# Mutational analysis of an antibody interface with an Arm DNA-binding domain protein

The starting design is an antibody Fv, made of heavy-chain (HC) and light-chain (LC) variable domains, modelled against an Arm DNA-binding domain-containing protein from Bacteroidales.

Target sequence: MSTTVNVVCYKSKVLKNNESPLMIRVCKDWKMKYQSLGISILPKYWDFKANKPTSKCPNKEYTERLIAEKVKVYTDKVIGFKSQEKNLQQLL

Starting design: VH: QVQLKQSGPGLVQPSQSLSITCTVSGFSLTKAFIHWVRQSPGKGLEWLGVIDSKGKKRYNTPFTSRLSINKDNSKSQVFFKMNSLQSNDTAIYYCARSGSSIFGPFDYWGQGTLVTVSA VL: DILLTQSPVILSVSPGERVSFSCRASQSIVENLHWYQQRTNGSPRLLIKYVYIPISGIPSRFSGSGSGTDFTLSINSVESEDIADYYCQQNQDGPFTFGAGTKLELK

The predicted pose of the binder on its target:
């Protein structure tokens, strides 16, 4: 069974700066598991339907690149050989 | 427009087999996951199994010995077969799609097939 | 298997009233909880995925909240077309499981 990876904003958890953590959600072994990306965002700047920053997100392009880098590190180390260089869209 | 249309028998004798065909349109079976769920008065909604985009299957444990799910991508059809039916298998059987994840949720459902197993 | 307990079994309300449907999981499912509507003689229809993300075309009067083990579906002003059964479903662990449903009816 193939492993799928999604980046999600855990809106129900509110950090000290009113941001919510971004998580990797992994479907493996018939269970969903979560791991923090070590990044947070204000929920108003997260598009929950598309699972990416909104157009109004400050430093949107930098944030998207940072997310992609963190996901690549995770997939290379934990899920298997070389995540495809395709963006988060392809993993979703 | 995404659609799942079901066919197959409505009345089944005890110990016989059930076969249902789910014909899909508006999407490719190579990019989606088709689940089967039944609904009965006794057990409500019950997940039965799934066939993934590559044809791999997973069945709910109580059904592993008598359930077979297959598909034909070129015909856009998914085939559900369950053997050795008993009266408590009387239910409405649904095929349902999950688009981006094998874990669902189930965004489109067939119209359902009522299956009655005579006592 | 993860058990989902829905309460109450039946909700009877007047048009325009606010209603809430409860779903409680036997263990934490984080936000892996989805809501379906089923009208008489119809198939289940996905309303809200992952607790609070509405499906395209779902009226804005529907909303969801909760995390962990306690989840709520709300309709802020009930309309006659909302008469249906409502089910929660978890996808935290396979096998995927559903609650027994809550029937919404009008007085």
């Amino acid at each position: 069974m193939s492993t799928t990876v999604n980046v999600v904003c855990y809106k129900s958890k509110v950090l000290k700066n009113n941001e919510s953590p971004l998580m990797i959600r992994v479907c493996k072994d018939w269970k969903m598991k979560y791991q923090s990306l070590g990044i947070s965002i204000l929920p108003k700047y997260w598009d929950f339907k598309a699972n990416k920053p909104t157009s109004k997100c400050p430093n949107k392009e930098y944030t998207e690149r940072l997310i992609a880098e963190k996901v690549k590190v995770y997939t290379d180390k934990v899920i298997g050989f070389k995540s495809q260089e395709k963006n988060l869209q392809q993993l979703l | 427009q995404v659609q799942l249309k079901q066919s197959g028998p409505g009345l089944v004798q005890p110990s016989q087999s059930l076969s249902i065909t789910c014909t899909v349109s508006g999407f490719s079976l190579t990019k989606a996951f088709i689940h089967w769920v039944r609904q009965s008065p006794g057990k409500g909604l019950e997940w039965l199994g799934v066939i993934d985009s590559k044809g791999k299957k997973r069945y709910n444990t109580p059904f592993t010995s008598r359930l077979s799910i297959n598909k034909d991508n070129s015909k856009s059809q998914v085939f559900f077969k369950m053997n050795s039916l008993q009266s408590n298998d009387t239910a409405i059987y649904y095929c349902a799609r999950s688009g981006s994840s094998i874990f669902g949720p189930f965004d489109y459902w067939g119209q359902g097939t009522l299956v009655t197993v005579s006592a | 298997d993860i058990l989902l307990t829905q309460s109450p079994v039946i909700l009877s309300v007047s048009p325009g009233e606010r209603v809430s449907f409860s779903c409680r999981a036997s263990q934490s499912i984080v936000e892996n909880l989805h809501w379906y509507q089923q009208r008489t003689n119809g198939s289940p229809r996905l309303l809200i995925k992952y607790v609070y993300i509405p499906i395209s075309g779902i009226p804005s009067r529907f909303s969801g909240s909760g995390s962990g083990t306690d989840f709520t579906l709300s309709i802020n002003s009930v309309e006659s077309e909302d008469i249906a059964d409502y089910y929660c479903q978890q996808n935290q662990d396979g096998p995927f499981t559903f609650g027994a449903g809550t029937k919404l009816e009008l007085k």

Antibody residues carry the prefix HC or LC and are numbered sequentially along each chain. All structures and effects on binding come from computation, and none has been measured in the laboratory.

The two chains meet around target Trp30. HC Trp47, HC Arg58, HC Ile102, HC Phe103 and LC Phe96 lie against it, while the backbone of CDR-L3 hydrogen-bonds to that of target Trp30 and Met32. CDR-L1 covers target Tyr10, Ser12, Met32 and Tyr34, and CDR-L2 reaches target Lys11, Arg25, Phe48 and Lys49. Each design is made from the running best, initially this starting design, and compared with it.

## 1. LC Y52H

LC Tyr52, in CDR-L2, rests against target Lys11 and Phe48. Replacing it with histidine is predicted to leave binding about the same, and the mutation is not kept. Histidine retains both partners, suggesting that a smaller aromatic ring can serve here. Elsewhere, the backbone of LC Gly66 gains a hydrogen bond to target Ser12.

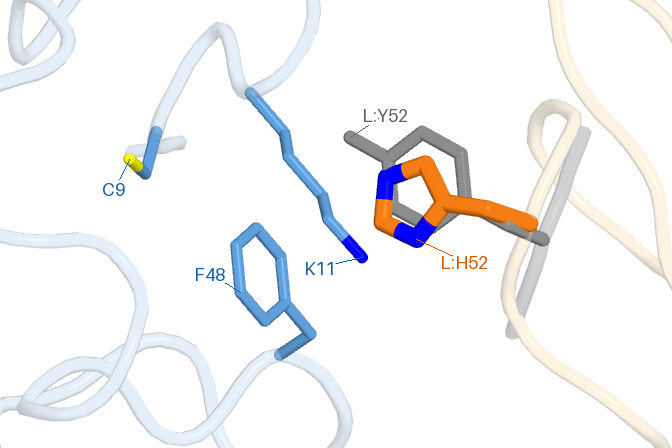
LC Y52H, with the old side chain in gray, the new one in orange, and target Cys9, Lys11 and Phe48 in blue. In every panel, a dashed line is a polar contact in that particular model; a bond that most other predictions lack is treated as absent in the text.

## 2. LC P95F

This design puts phenylalanine in place of LC Pro95, a CDR-L3 residue that only grazes target Trp30. The mutation is predicted to impair binding severely and is discarded. No reliable pose emerges, so there are no new contacts to interpret. Proline restricts the backbone, and it may hold the loop in the shape that pairs with the target.

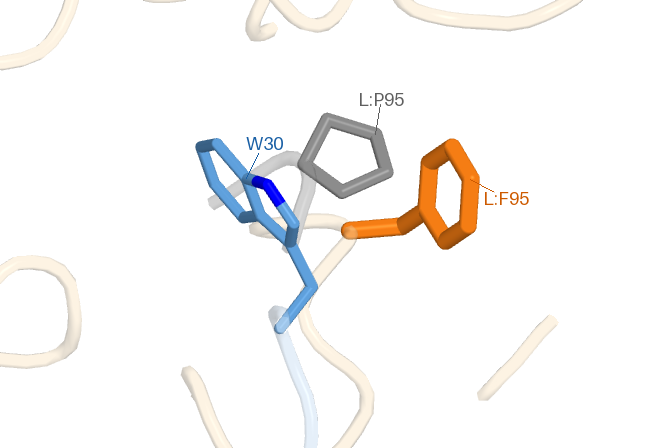
LC P95F, shown with target Trp30.

## 3. LC E31D and LC N91D

Aspartate is introduced at two positions. LC Glu31, in CDR-L1, lies against target Tyr10 and hydrogen-bonds to the side chain and backbone of target Ser12, whereas LC Asn91, in CDR-L3, hardly reaches target Met32. Together the mutations are predicted to impair binding greatly, and neither is retained.

The shorter LC Asp31 loses the bond to the Ser12 backbone, LC Asp91 stays marginal, and LC Tyr50 parts from target Arg25. Reduced reach or a new charge near the interface could be responsible, and the pair does not distinguish them.

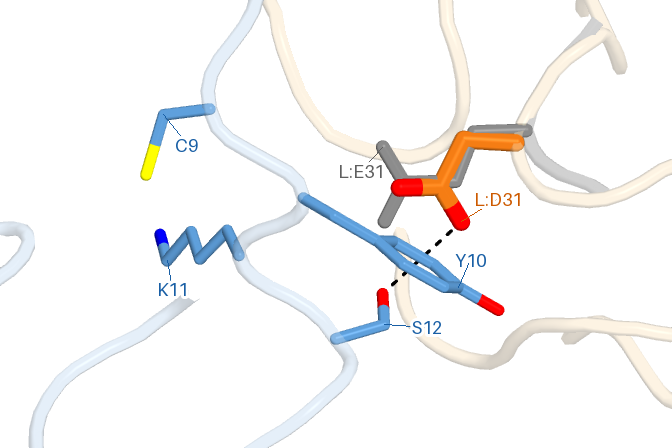
LC E31D beside target Cys9, Tyr10, Lys11 and Ser12.

## 4. HC I102D

HC Ile102, in CDR-H3, makes nonpolar contact with target Met1 and Trp30. Aspartate at this position is predicted to improve binding, and the design becomes the running best.

The new side chain only brushes target Arg25, but its surroundings shift. HC Val50 meets target Trp30, the HC Ser101 backbone hydrogen-bonds to target Asn6, and HC Phe103 leaves target Lys31 and Met32. The gain may reflect a resettled loop or longer-range attraction to the arginine, although no salt bridge appears.

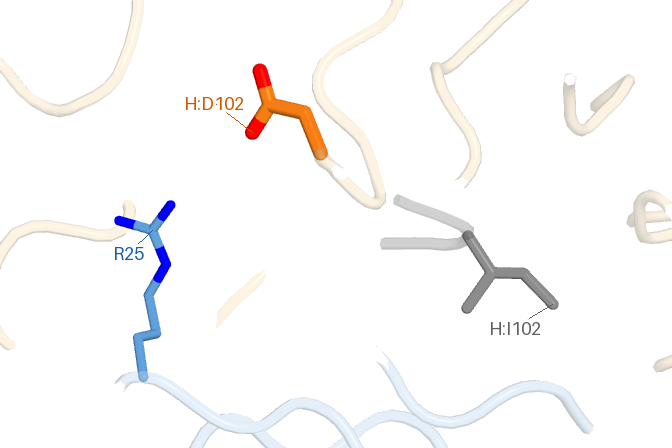
HC I102D near target Arg25, with the old binder laid onto the new pose.

## 5. LC G94A

LC Gly94, in CDR-L3, forms a backbone-to-backbone hydrogen bond with target Trp30. Mutation to alanine is predicted to improve binding, so it joins HC I102D in the running best.

That bond persists, while HC Phe33 gains contact with target Trp30. HC Lys54 replaces HC Asp52 as the partner of target Ser2, and the HC Ser101 backbone bond moves from target Asn6 to Thr4. Alanine allows fewer conformations than glycine and may steady the loop against the target.

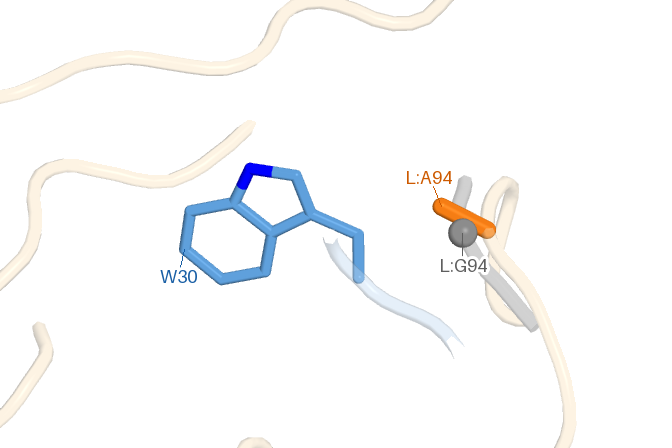
LC G94A next to target Trp30.

## 6. HC F33H

In the running best, HC Phe33 of CDR-H1 touches target Met1 and Trp30. Histidine makes little difference to predicted binding and is not adopted. It keeps Trp30 but gives up Met1, and the HC Ser101 bond to target Thr4 also disappears. A ring beside the tryptophan may be enough at this position.

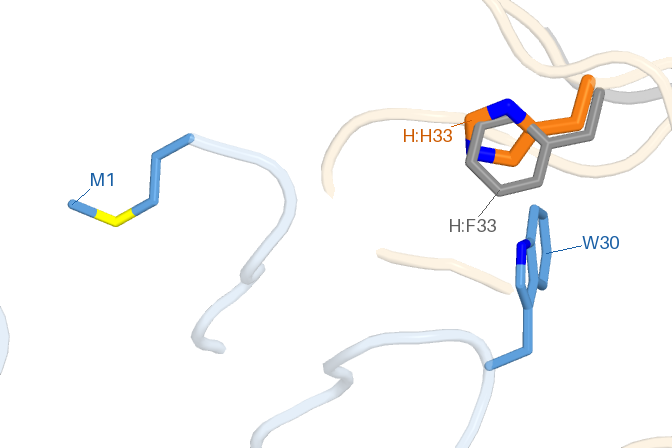
HC F33H with target Met1 and Trp30.

## 7. HC V50P

Proline here replaces HC Val50, a CDR-H2 residue bordering target Trp30. Predicted binding is essentially unchanged, and valine stays. Proline meets the same tryptophan, probably because it offers a similarly compact nonpolar surface. Added contacts elsewhere, including HC Phe103 with target Lys28, bring no evident benefit.

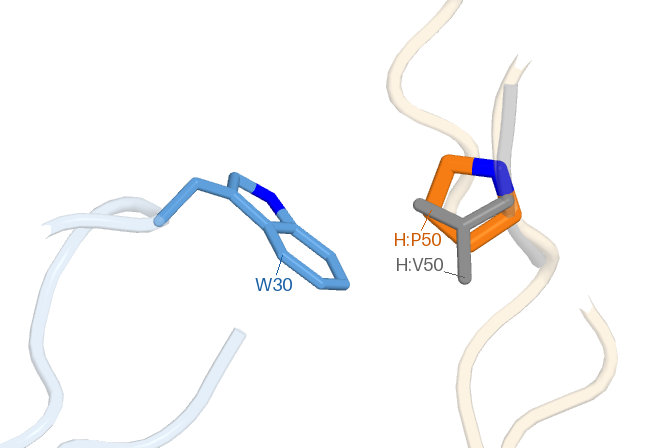
HC V50P alongside target Trp30.

## 8. LC I53W

LC Ile53, which in the starting design sits against target Phe48 and Lys49, is enlarged to tryptophan. This CDR-L2 mutation is predicted to impair binding and is dropped.

The indole reaches target Lys11 and Phe48, but its neighbours lose packing: LC Tyr52 with target Phe48, LC Tyr50 with target Arg25, and LC Asn32 with target Tyr34. The larger ring seems to fit only by displacing the surrounding interface.

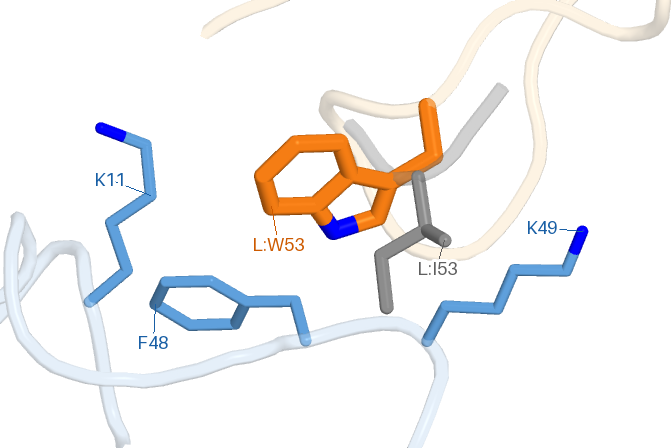
LC I53W among target Lys11, Phe48 and Lys49.

## 9. LC E31P

LC Glu31, the partner of target Tyr10 and Ser12, is now mutated alone, to proline. The change is predicted to impair binding sharply, and glutamate is retained.

Proline touches target Tyr34 instead, and its side chain cannot hydrogen-bond to Ser12. LC Val30 loses its contact with target Tyr34, and the bonds from LC Gly66 to target Ser12 and from the LC Gln92 side chain to target Met32 vanish. Both the missing carboxylate and a distorted CDR-L1 probably contribute.

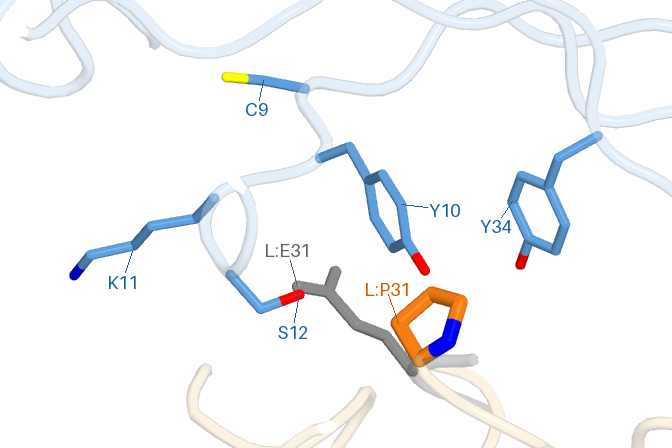
LC E31P with target Cys9, Tyr10, Lys11, Ser12 and Tyr34.

## 10. HC R58L

HC Arg58, in CDR-H2, lies along target Trp30. With leucine in its place, binding is predicted to be much as before, and the running best stands. Leucine preserves the contact, which suggests that the position contributes mainly packing surface and does not need a positive charge.

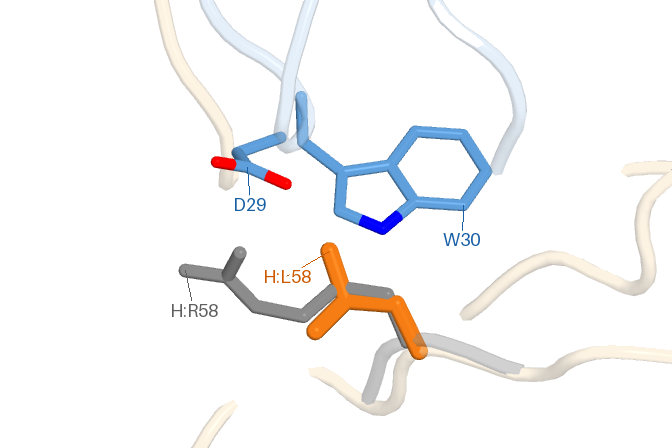
HC R58L beside target Asp29 and Trp30.

## 11. HC R58G

The same arginine next becomes glycine, removing the side chain that flanks target Trp30. This is predicted to impair binding and is not carried forward. Glycine scarcely contacts the tryptophan, and a new bond from the HC Ser101 backbone to target Asn6 does not compensate. Taken with leucine, the result implies that the position needs enough bulk to cover the indole.

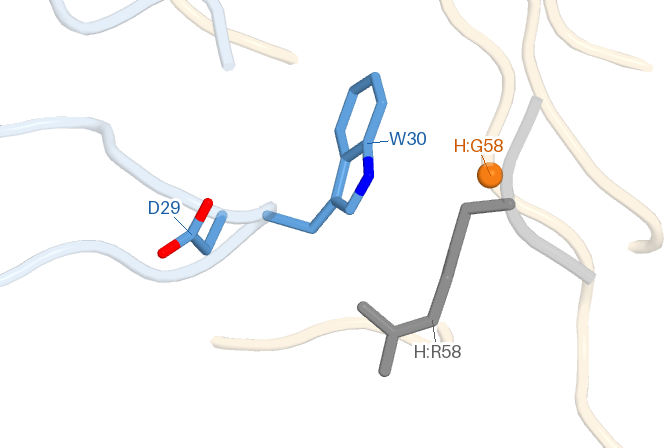
HC R58G beside target Asp29 and Trp30.

## 12. LC D93E

LC Asp93, in CDR-L3, forms a salt bridge with target Lys31 in the starting design but simply rests against it in the running best. Lengthening it to glutamate has no appreciable predicted effect on binding, so aspartate remains. Glutamate keeps the contact and restores the bridge, whose value may be offset by the cost of desolvating and ordering flexible charged side chains.

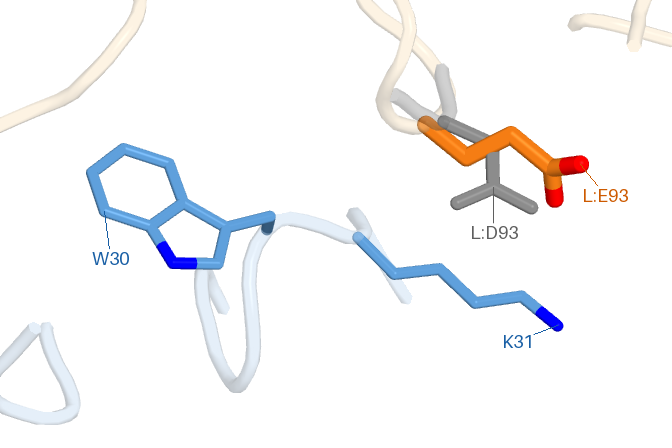
LC D93E with target Trp30 and Lys31.

## 13. LC Y50I

LC Tyr50, in CDR-L2, lies against target Arg25. Exchanging it for isoleucine is predicted to impair binding, and the design is set aside.

Isoleucine finds no consistent partner on the target. LC Asn32 also loses its packing with target Tyr34, and the LC Gln92 side chain its bond to target Met32. Aromatic faces pair well with arginine, and a shorter, branched side chain probably cannot span the gap.

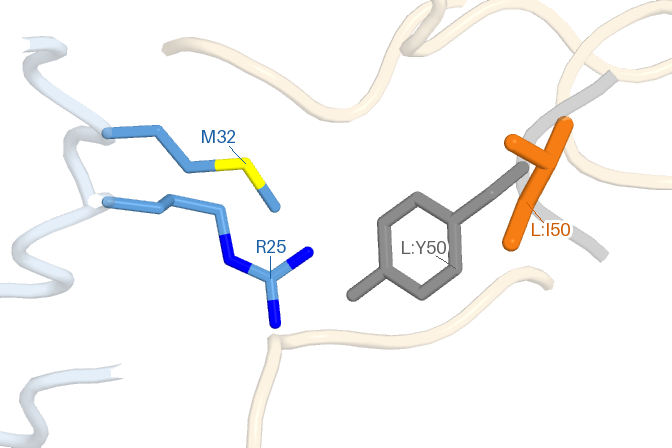
LC Y50I near target Arg25 and Met32.

## 14. LC N32W

LC Asn32, in CDR-L1, nestles against target Met32 and Tyr34 and hydrogen-bonds to the latter. Tryptophan here is predicted to impair binding substantially and is rejected.

The indole spreads across target Arg25, Met32, Lys33 and Tyr34, yet the bond to Tyr34 is lost, as is that from the LC Gln92 side chain to the target Met32 backbone. Broader contact apparently cannot replace a small polar residue that fits closely.

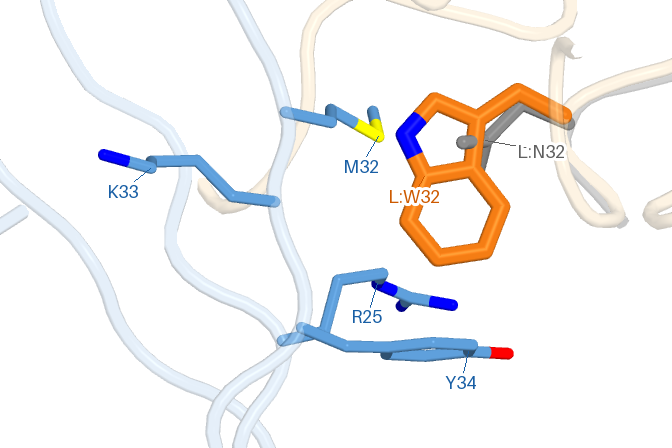
LC N32W among target Arg25, Met32, Lys33 and Tyr34.

## 15. LC P54L

Leucine replaces LC Pro54, a CDR-L2 residue in only glancing contact with target Lys49 in the running best. The mutation is predicted to be roughly neutral and is not kept. The leucine backbone hydrogen-bonds to Lys49, a gain that may be balanced by the loss of proline's rigidity.

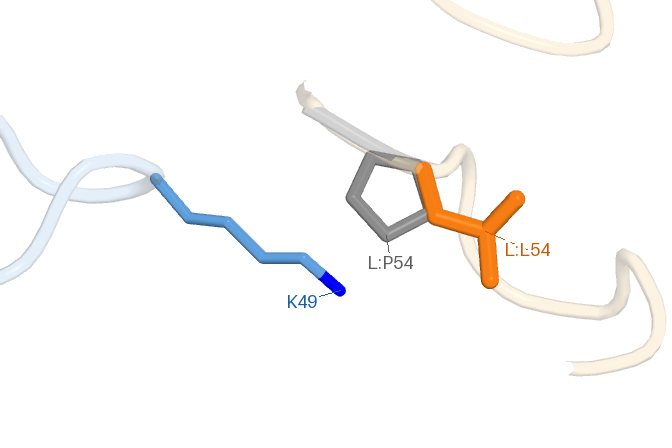
LC P54L next to target Lys49.

## 16. HC S101R and HC F103P

Two CDR-H3 residues change together. HC Ser101 bonds through its backbone to target Thr4, and HC Phe103, in the running best, contacts target Met1, Cys27, Trp30, Lys31 and Met32. The pair is predicted to improve binding, and both mutations enter the running best.

HC Arg101 hydrogen-bonds to the backbone of target Val5 through its side chain, and to target Asn6 through its own backbone. HC Pro103 keeps all of the phenylalanine's partners except Lys31. Arginine may secure the target strand while proline stiffens the loop, but neither is tested alone, so the gain belongs to the pair.

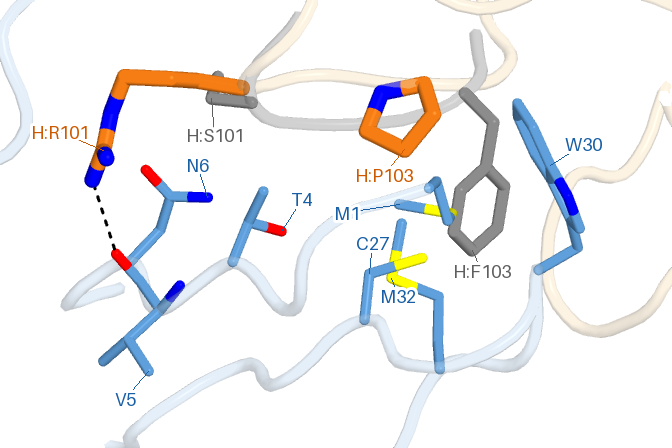
HC S101R and HC F103P with target Met1, Thr4, Val5, Asn6, Cys27, Trp30 and Met32.

## 17. HC D52S

HC Asp52, in CDR-H2, now hydrogen-bonds to the backbone of target Met1 and touches target Trp30. Shortening it to serine is predicted to impair binding, so aspartate is kept.

Serine loses the bond and most of the tryptophan contact. HC Lys54 also releases target Ser2, and the HC Arg101 backbone bond shifts from target Asn6 to Thr4. The carboxylate probably helps position the start of the target chain.

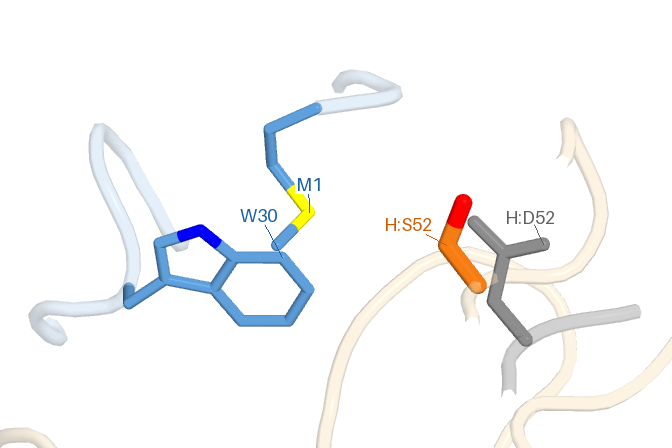
HC D52S with target Met1 and Trp30.

## 18. HC K54L

HC Lys54, also in CDR-H2, hydrogen-bonds to target Ser2. Mutation to leucine leaves predicted binding about level, and the running best is unchanged. Leucine cannot form the bond and only skims the serine, suggesting that this interaction contributes little, perhaps because water readily replaces it.

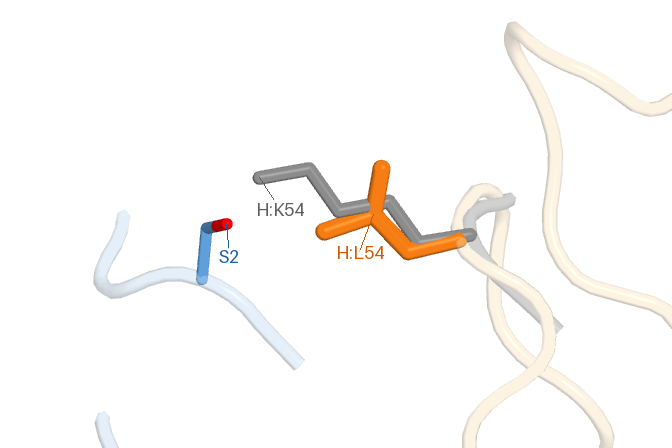
HC K54L near target Ser2.

## The final design and what the predictions favor

The best design overall is design 16, which carries HC S101R, HC I102D, HC F103P and LC G94A. It is predicted to bind far better than the starting design, and its interface is modelled with confidence.

Final design: VH: QVQLKQSGPGLVQPSQSLSITCTVSGFSLTKAFIHWVRQSPGKGLEWLGVIDSKGKKRYNTPFTSRLSINKDNSKSQVFFKMNSLQSNDTAIYYCARSGSRDPGPFDYWGQGTLVTVSA VL: DILLTQSPVILSVSPGERVSFSCRASQSIVENLHWYQQRTNGSPRLLIKYVYIPISGIPSRFSGSGSGTDFTLSINSVESEDIADYYCQQNQDAPFTFGAGTKLELK

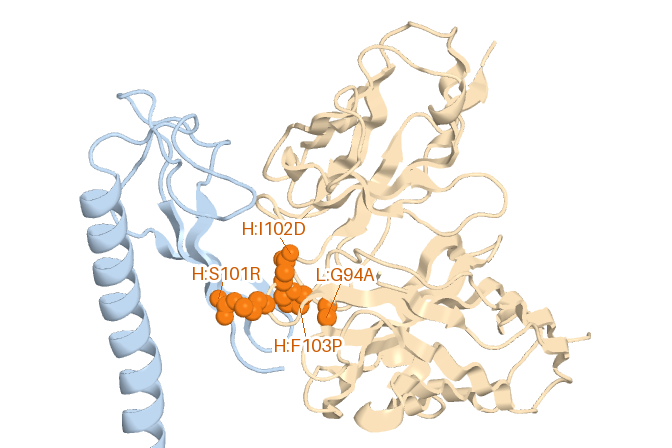
The whole final complex, with the target in pale blue, the binder in pale orange and the side chains that differ from the start as orange spheres.

The predictions favor a binder that encloses target Trp30 and hydrogen-bonds to the nearby target backbone. The enclosure accepts some variety: an aromatic ring at HC 33, a compact nonpolar residue at HC 50, and arginine or leucine, but not glycine, at HC 58. Aspartate is preferred to serine at HC 52, where it bonds to target Met1. CDR-L3 fares best with alanine at LC 94 and proline at LC 95, and CDR-H3 with arginine, aspartate and proline at HC 101 to 103.

Across the other light-chain loops, the predictions favor glutamate at LC 31 to reach target Ser12, a small polar asparagine at LC 32 for target Tyr34, and an aromatic ring at LC 50 against target Arg25. They disfavor tryptophan at LC 32 or LC 53, proline at LC 31 and phenylalanine at LC 95. LC 52, LC 54, LC 93 and HC 54 tolerate the mutations tried, and an extra salt bridge or a larger side chain does not by itself improve predicted binding.